Scientist: Which surface of this transcriptional regulator does the nanobody cover?

The target is: MCVQSDIYTNKRNKKQKKRSKKKMKKETLKQLEIETKACKHYAERAREKAKEGNISAAIDLLDIAQTAKTCADRAHEELWKVTNGKLNDKEFKTFAEAETLNAAIQKAYQAIKAARK

The starting binder is: EVQLVESGGGLVQPGGSLRLSCAASGVTLRYGLMGWFRQAPGKGREFVATHLSTDSGDRTNYADSVKGRFTISRDNAGNSVYLQMNSLRAEDTAVYYCLFSPFRGKYFRANSGYWGQGTQVTVSS

Colleague: A mostly helical face, where the target's Trp80, Phe92, Phe95 and Ala96 lie among charged residues such as Lys69, Asp73, Glu77 and Glu99. All structures and outcomes here are computed rather than measured. Numbering is sequential along each chain, not by an antibody scheme. Each variant is made from and compared with the reference, the best design so far.

Scientist: In the binder's CDR3, take serine 101 to alanine and arginine 109 to histidine. The originals graze target Glu99 and Glu77, respectively. Is binding tighter or looser?

Colleague: Far looser than the reference, in the prediction. No reliable pose emerges, and such light contacts don't explain why.

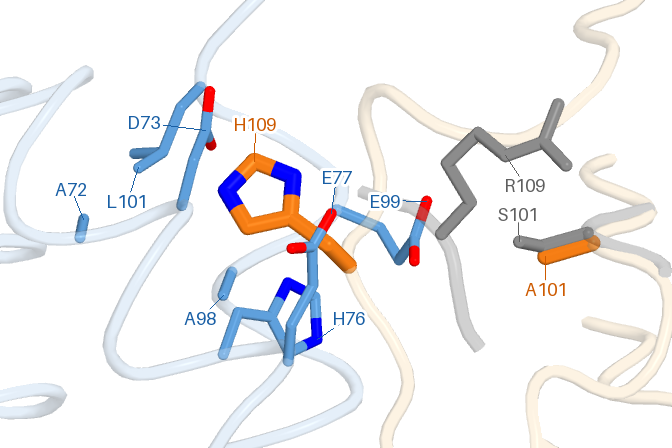
Serine 101 to alanine and arginine 109 to histidine on the reference pose, with old side chains gray, new ones orange and target residues, including Glu77 and Glu99, blue. Dashes in these pictures mark polar contacts in a single prediction; the text goes by what most predictions agree on, which may be fewer bonds.

Scientist: Binder Tyr107 brushes target Trp80, while neighboring Phe108 lies against target His76, Glu77, Trp80, Phe95 and Glu99. How do tyrosine 107 to glutamate and phenylalanine 108 to leucine change binding?

Colleague: They sharply erode predicted binding, leaving the pose uncertain. Losing a broad ring could hurt, as could adding charge near an acidic surface.

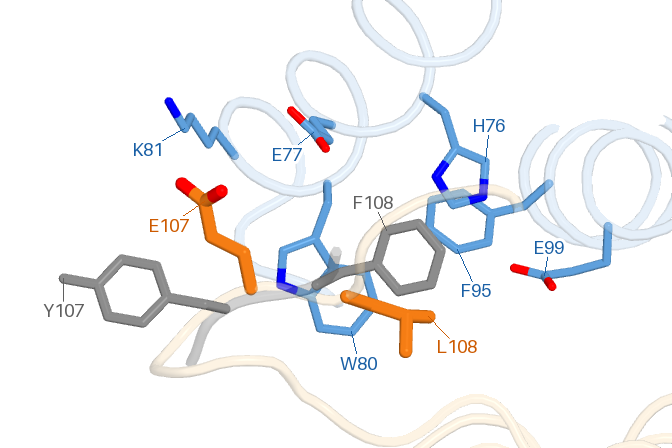
Tyrosine 107 to glutamate and phenylalanine 108 to leucine, near target His76, Trp80 and Phe95.

Scientist: Binder Phe103 rests on target Trp80. Binder Ala110 meets target Asp73 and Glu77, with a backbone hydrogen bond to the latter. Do phenylalanine 103 to proline and alanine 110 to glycine gain or lose affinity?

Colleague: They lose much of the predicted affinity, with no dependable pose. Proline restricts the backbone and glycine loosens it, so either might distort CDR3.

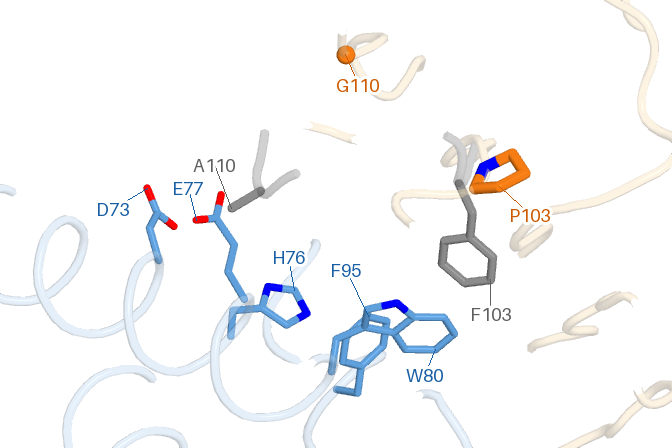
Phenylalanine 103 to proline and alanine 110 to glycine on the reference pose, near target Glu77 and Trp80.

Scientist: In CDR1, Leu33 touches target Phe92, Phe95, Ala96 and Glu99; in CDR2, Ser56 skims target Lys86. Would leucine 33 to glycine with serine 56 to asparagine leave binding unaffected?

Colleague: No, modelled binding drops steeply. The placement is unresolved, but glycine may leave a gap over the hydrophobic patch.

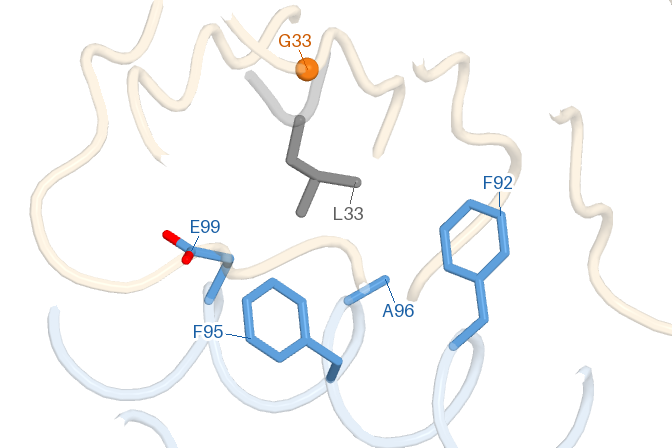
Leucine 33 to glycine on the reference pose, facing target Phe92 and Phe95.

Scientist: Consider leucine 33 to methionine on that patch, with alanine 110 to arginine against target Asp73 and Glu77. A gain or a loss?

Colleague: A large predicted loss, without a trustworthy pose. Despite its complementary charge, arginine may not fit where alanine does, though methionine could also be responsible.

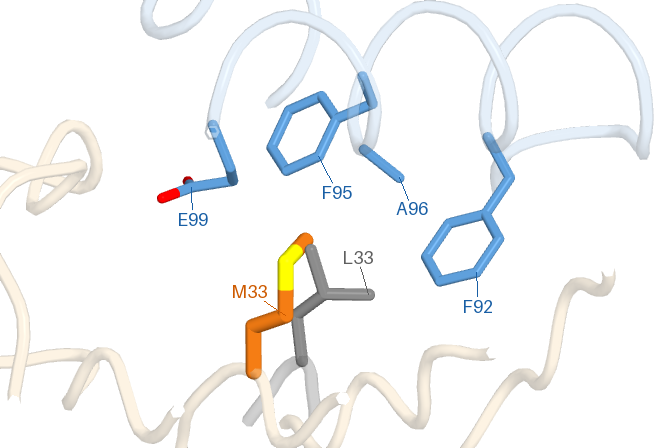
Leucine 33 to methionine, beside target Phe92 and Phe95.

Scientist: Could leucine 33 to histidine and serine 101 to asparagine, where both originals reach target Glu99, boost binding?

Colleague: No, they are expected to reduce it greatly. No clear pose forms; polar histidine may be a poor partner for the hydrophobic patch.

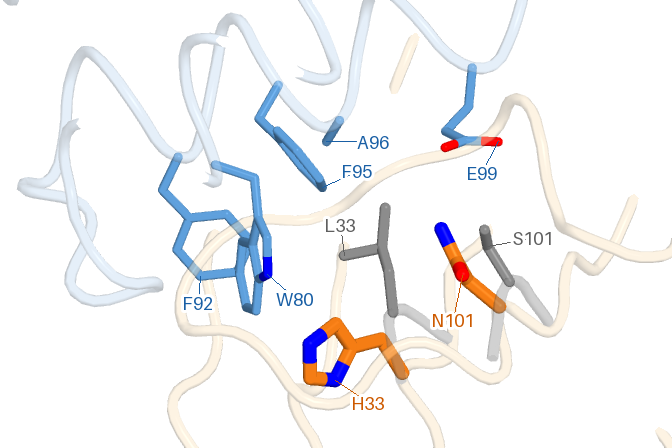
Leucine 33 to histidine and serine 101 to asparagine on the reference pose, near target Phe95 and Glu99.

Scientist: Take leucine 33 to phenylalanine on the same patch, with phenylalanine 103 to aspartate against target Trp80. Tighter or looser?

Colleague: Much looser, as computed, and the contacts are uncertain. Putting a carboxylate against tryptophan is plausibly costly, but this pair cannot separate the two effects.

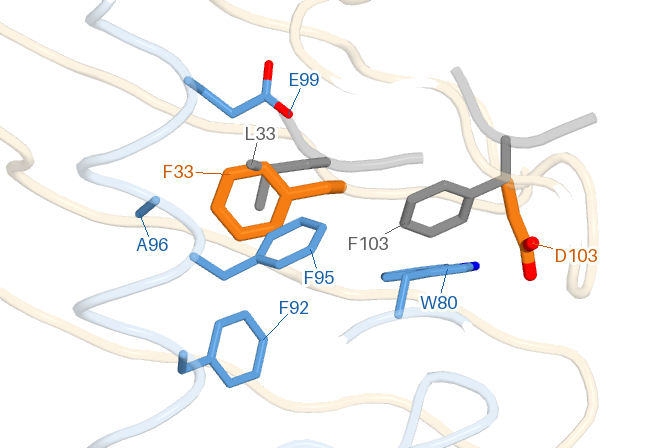
Leucine 33 to phenylalanine and phenylalanine 103 to aspartate, near target Phe92 and Trp80.

Scientist: In CDR3, Asn111 hydrogen-bonds to target Lys69 and Asp73. What does asparagine 111 to threonine do alongside leucine 33 to isoleucine on the hydrophobic patch?

Colleague: The pair severely weakens predicted binding and yields no convincing pose. Threonine may fall short of those polar partners, and isoleucine's branching may spoil the packing.

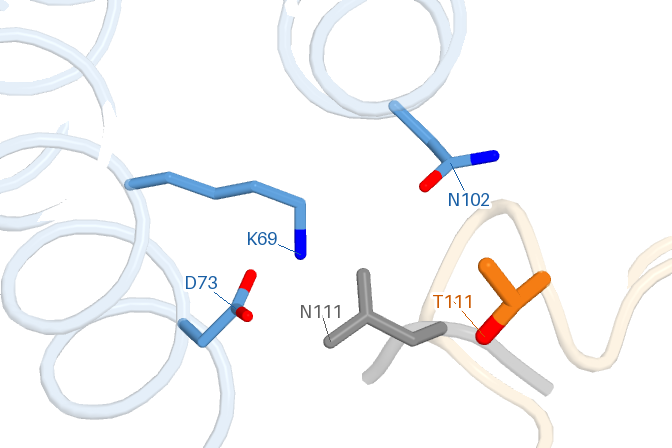
Asparagine 111 to threonine, near target Lys69 and Asp73.

Scientist: The binder's Leu99, in CDR3, leans on the target's Glu99. Does leucine 99 to tyrosine gain or lose affinity?

Colleague: It loses predicted affinity heavily, with no settled pose. The larger ring probably crowds this spot. The starting design remains the reference.

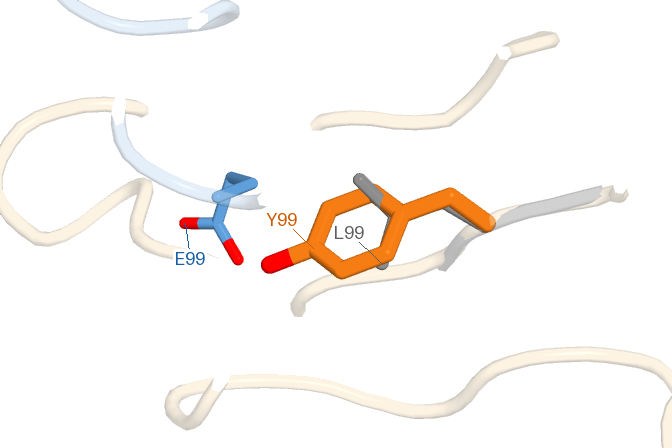
Leucine 99 to tyrosine on the reference pose, beside target Glu99.

Scientist: Would phenylalanine 103 to leucine, at the contact with target Trp80, leave binding unaffected?

Colleague: No, predicted binding rises, and this variant becomes the reference. Leucine still meets Trp80, and binder Asn61 gains contact with target Lys93. A smaller hydrophobic side chain may settle more easily against the indole ring.

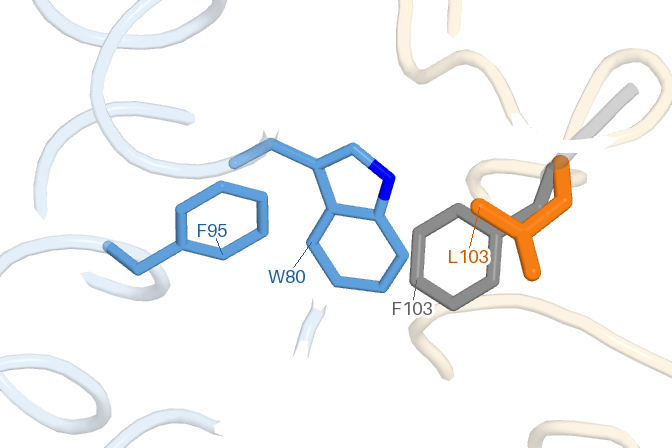
Phenylalanine 103 to leucine, beside target Trp80 and Phe95.

Scientist: In CDR1, Tyr31 has no lasting target contact, while Leu33 covers the hydrophobic patch. Are tyrosine 31 to serine and leucine 33 to phenylalanine a gain or a loss?

Colleague: A predicted gain, so both join the reference. Phe33 touches target Phe92, Phe95, Ala96 and Glu99, though the contact with target Lys93 disappears. Aromatic packing may help, but neither mutation is isolated. The earlier loss with Phe33 now points toward the accompanying Asp103.

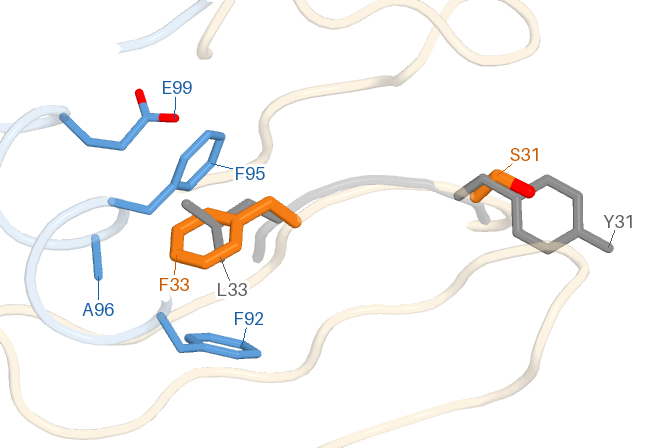
Tyrosine 31 to serine and leucine 33 to phenylalanine, with target Phe92 and Phe95.

Scientist: Binder Phe33 and Thr50, in CDR2, both touch target Phe92. Could phenylalanine 33 to tryptophan with threonine 50 to serine boost binding?

Colleague: No, computed binding stays about level, and the reference stands. Both positions keep their partners, suggesting room for a larger ring. Other shifts may cancel: target Asp89 trades a salt bridge with binder Arg59 for a hydrogen bond with binder Asn61, while binder Ser101 loses its hydrogen bond to target Glu99.

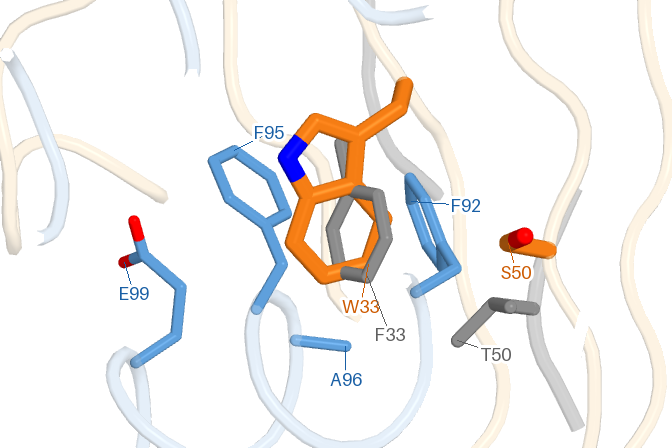
Phenylalanine 33 to tryptophan and threonine 50 to serine, near target Phe92 and Phe95.

Scientist: Does phenylalanine 33 to isoleucine alone, on that patch, gain or lose affinity?

Colleague: It loses a great deal, by prediction. Isoleucine retains target Phe92 and Phe95 but misses Ala96 and Glu99, so it seems too short to span the patch.

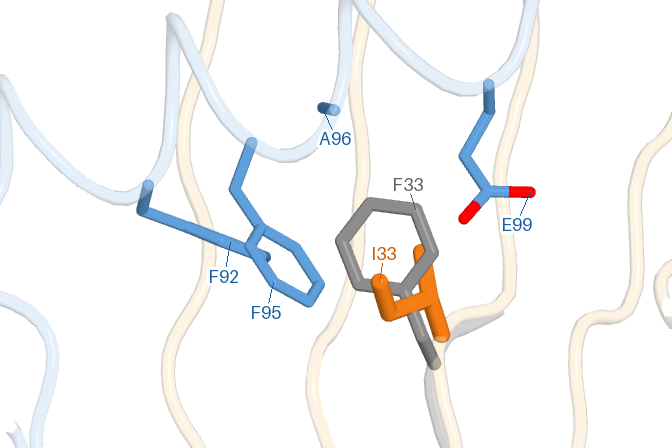
Phenylalanine 33 to isoleucine, with target Phe92, Phe95, Ala96 and Glu99.

Scientist: Would leucine 103 to isoleucine, against target Trp80, leave binding unaffected?

Colleague: Yes, essentially unaffected in the prediction, so leucine stays. Isoleucine also rests on Trp80, which apparently accepts either branched shape.

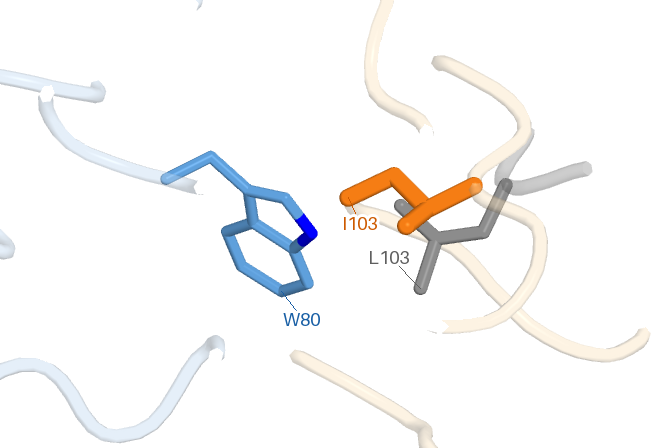
Leucine 103 to isoleucine, beside target Trp80.

Scientist: Binder Phe108 now contacts target His76, Glu77, Trp80 and Phe95, and binder Asn111 still bridges target Lys69 and Asp73. Are phenylalanine 108 to isoleucine and asparagine 111 to leucine a gain or a loss?

Colleague: A large computed loss, with no credible pose. Both a broad ring and a hydrogen-bonding amide disappear, and either could matter.

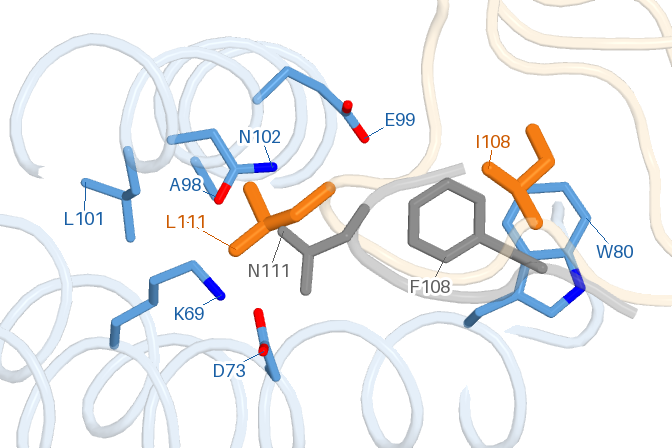
Phenylalanine 108 to isoleucine and asparagine 111 to leucine, near target Lys69, Asp73 and Trp80.

Scientist: Binder Ser101 hydrogen-bonds to target Glu99 in this reference. Could serine 101 to valine boost binding?

Colleague: No, it is predicted to reduce binding. Valine touches Glu99 without that bond, and binder Trp115 loses contact with the same glutamate. Bulk may contribute, since the Trp33 variant sheds the bond at no net cost.

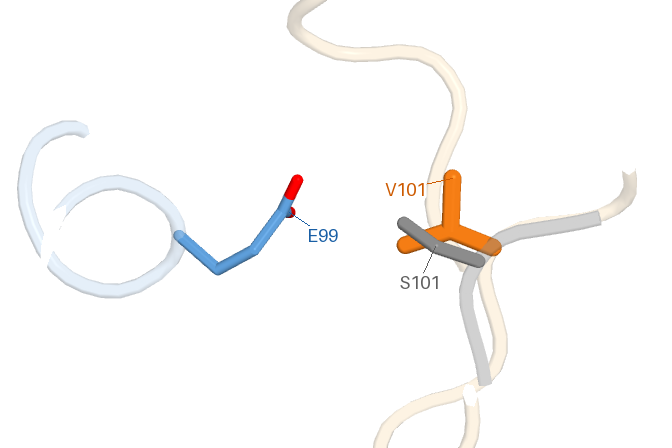
Serine 101 to valine, beside target Glu99.

Scientist: In CDR3, Lys106 makes a backbone hydrogen bond to target Trp80. With lysine 106 to aspartate, plus asparagine 111 to glycine at target Lys69 and Asp73, is binding tighter or looser?

Colleague: Far looser, as modelled. Aspartate keeps the backbone bond, but glycine loses both partners and only grazes target Asn102. Target Glu99 also loses its bond to binder Ser101 and its contact with binder Trp115. The missing amide is a likely cause, though the charge reversal may contribute.

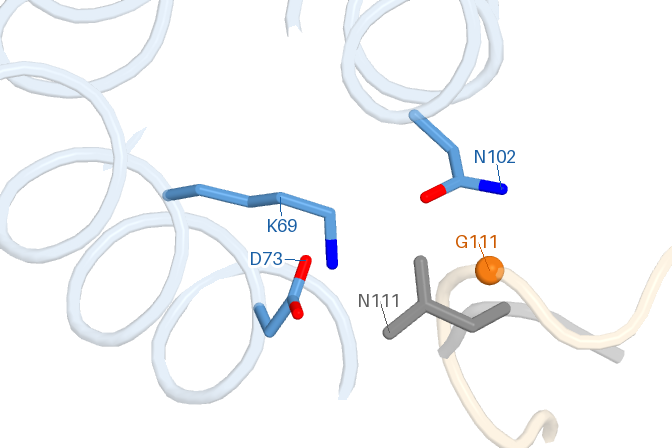
Asparagine 111 to glycine, with target Lys69, Asp73 and Asn102.

Scientist: How does leucine 103 to asparagine, against target Trp80, change binding?

Colleague: It strongly erodes predicted binding. Asparagine still touches Trp80, and binder Gly105 gains a backbone hydrogen bond there, but binder Ser101 loses its bond to target Glu99. A polar amide probably covers the indole less favorably than leucine does.

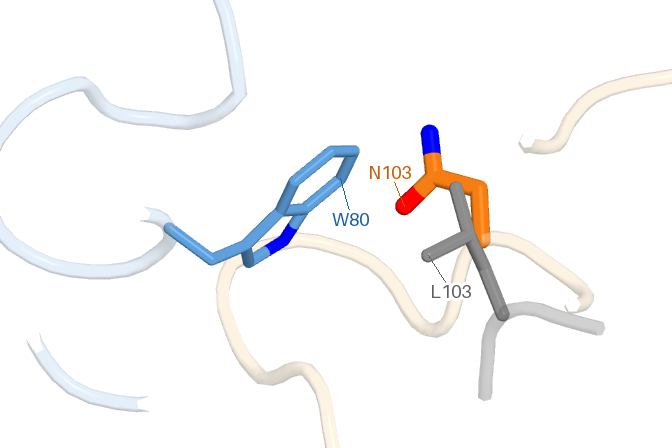
Leucine 103 to asparagine, beside target Trp80.

Scientist: Which design is best overall?

Colleague: The one carrying tyrosine 31 to serine, leucine 33 to phenylalanine and phenylalanine 103 to leucine. Its predicted binding is far better than the starting design's, with moderate confidence in the interface.

Its sequence is: EVQLVESGGGLVQPGGSLRLSCAASGVTLRSGFMGWFRQAPGKGREFVATHLSTDSGDRTNYADSVKGRFTISRDNAGNSVYLQMNSLRAEDTAVYYCLFSPLRGKYFRANSGYWGQGTQVTVSS

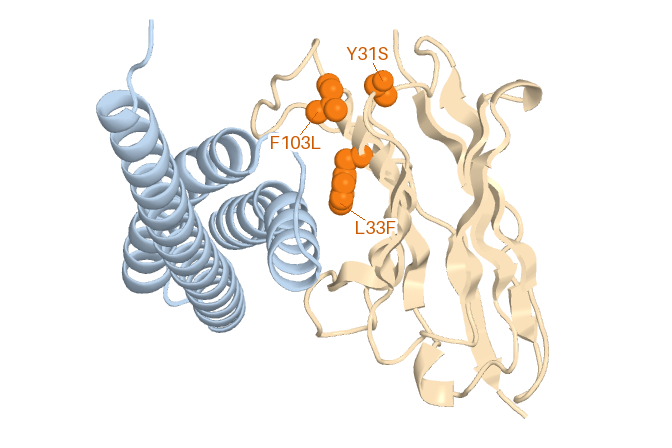
The whole final complex, with the target pale blue, the binder pale orange and the mutated side chains as orange spheres.

Scientist: What does this target want from a binder?

Colleague: The predictions favor an aromatic side chain at binder position 33, spanning target Phe92, Phe95, Ala96 and Glu99, and leucine or isoleucine at 103 against target Trp80. Beside target Glu99, they prefer a small hydroxyl at binder position 101 and leucine over tyrosine at 99.

They also favor keeping the binder's broad Phe108, compact Ala110 and hydrogen-bonding Asn111, although that evidence comes only from paired mutations. Binder Phe37, Arg45, Phe47 and Arg59 add contacts, but their preferences are untested. The changes to avoid, on these predictions, are short side chains at 33, polar or charged ones at 103, and extra bulk at 99 or 101.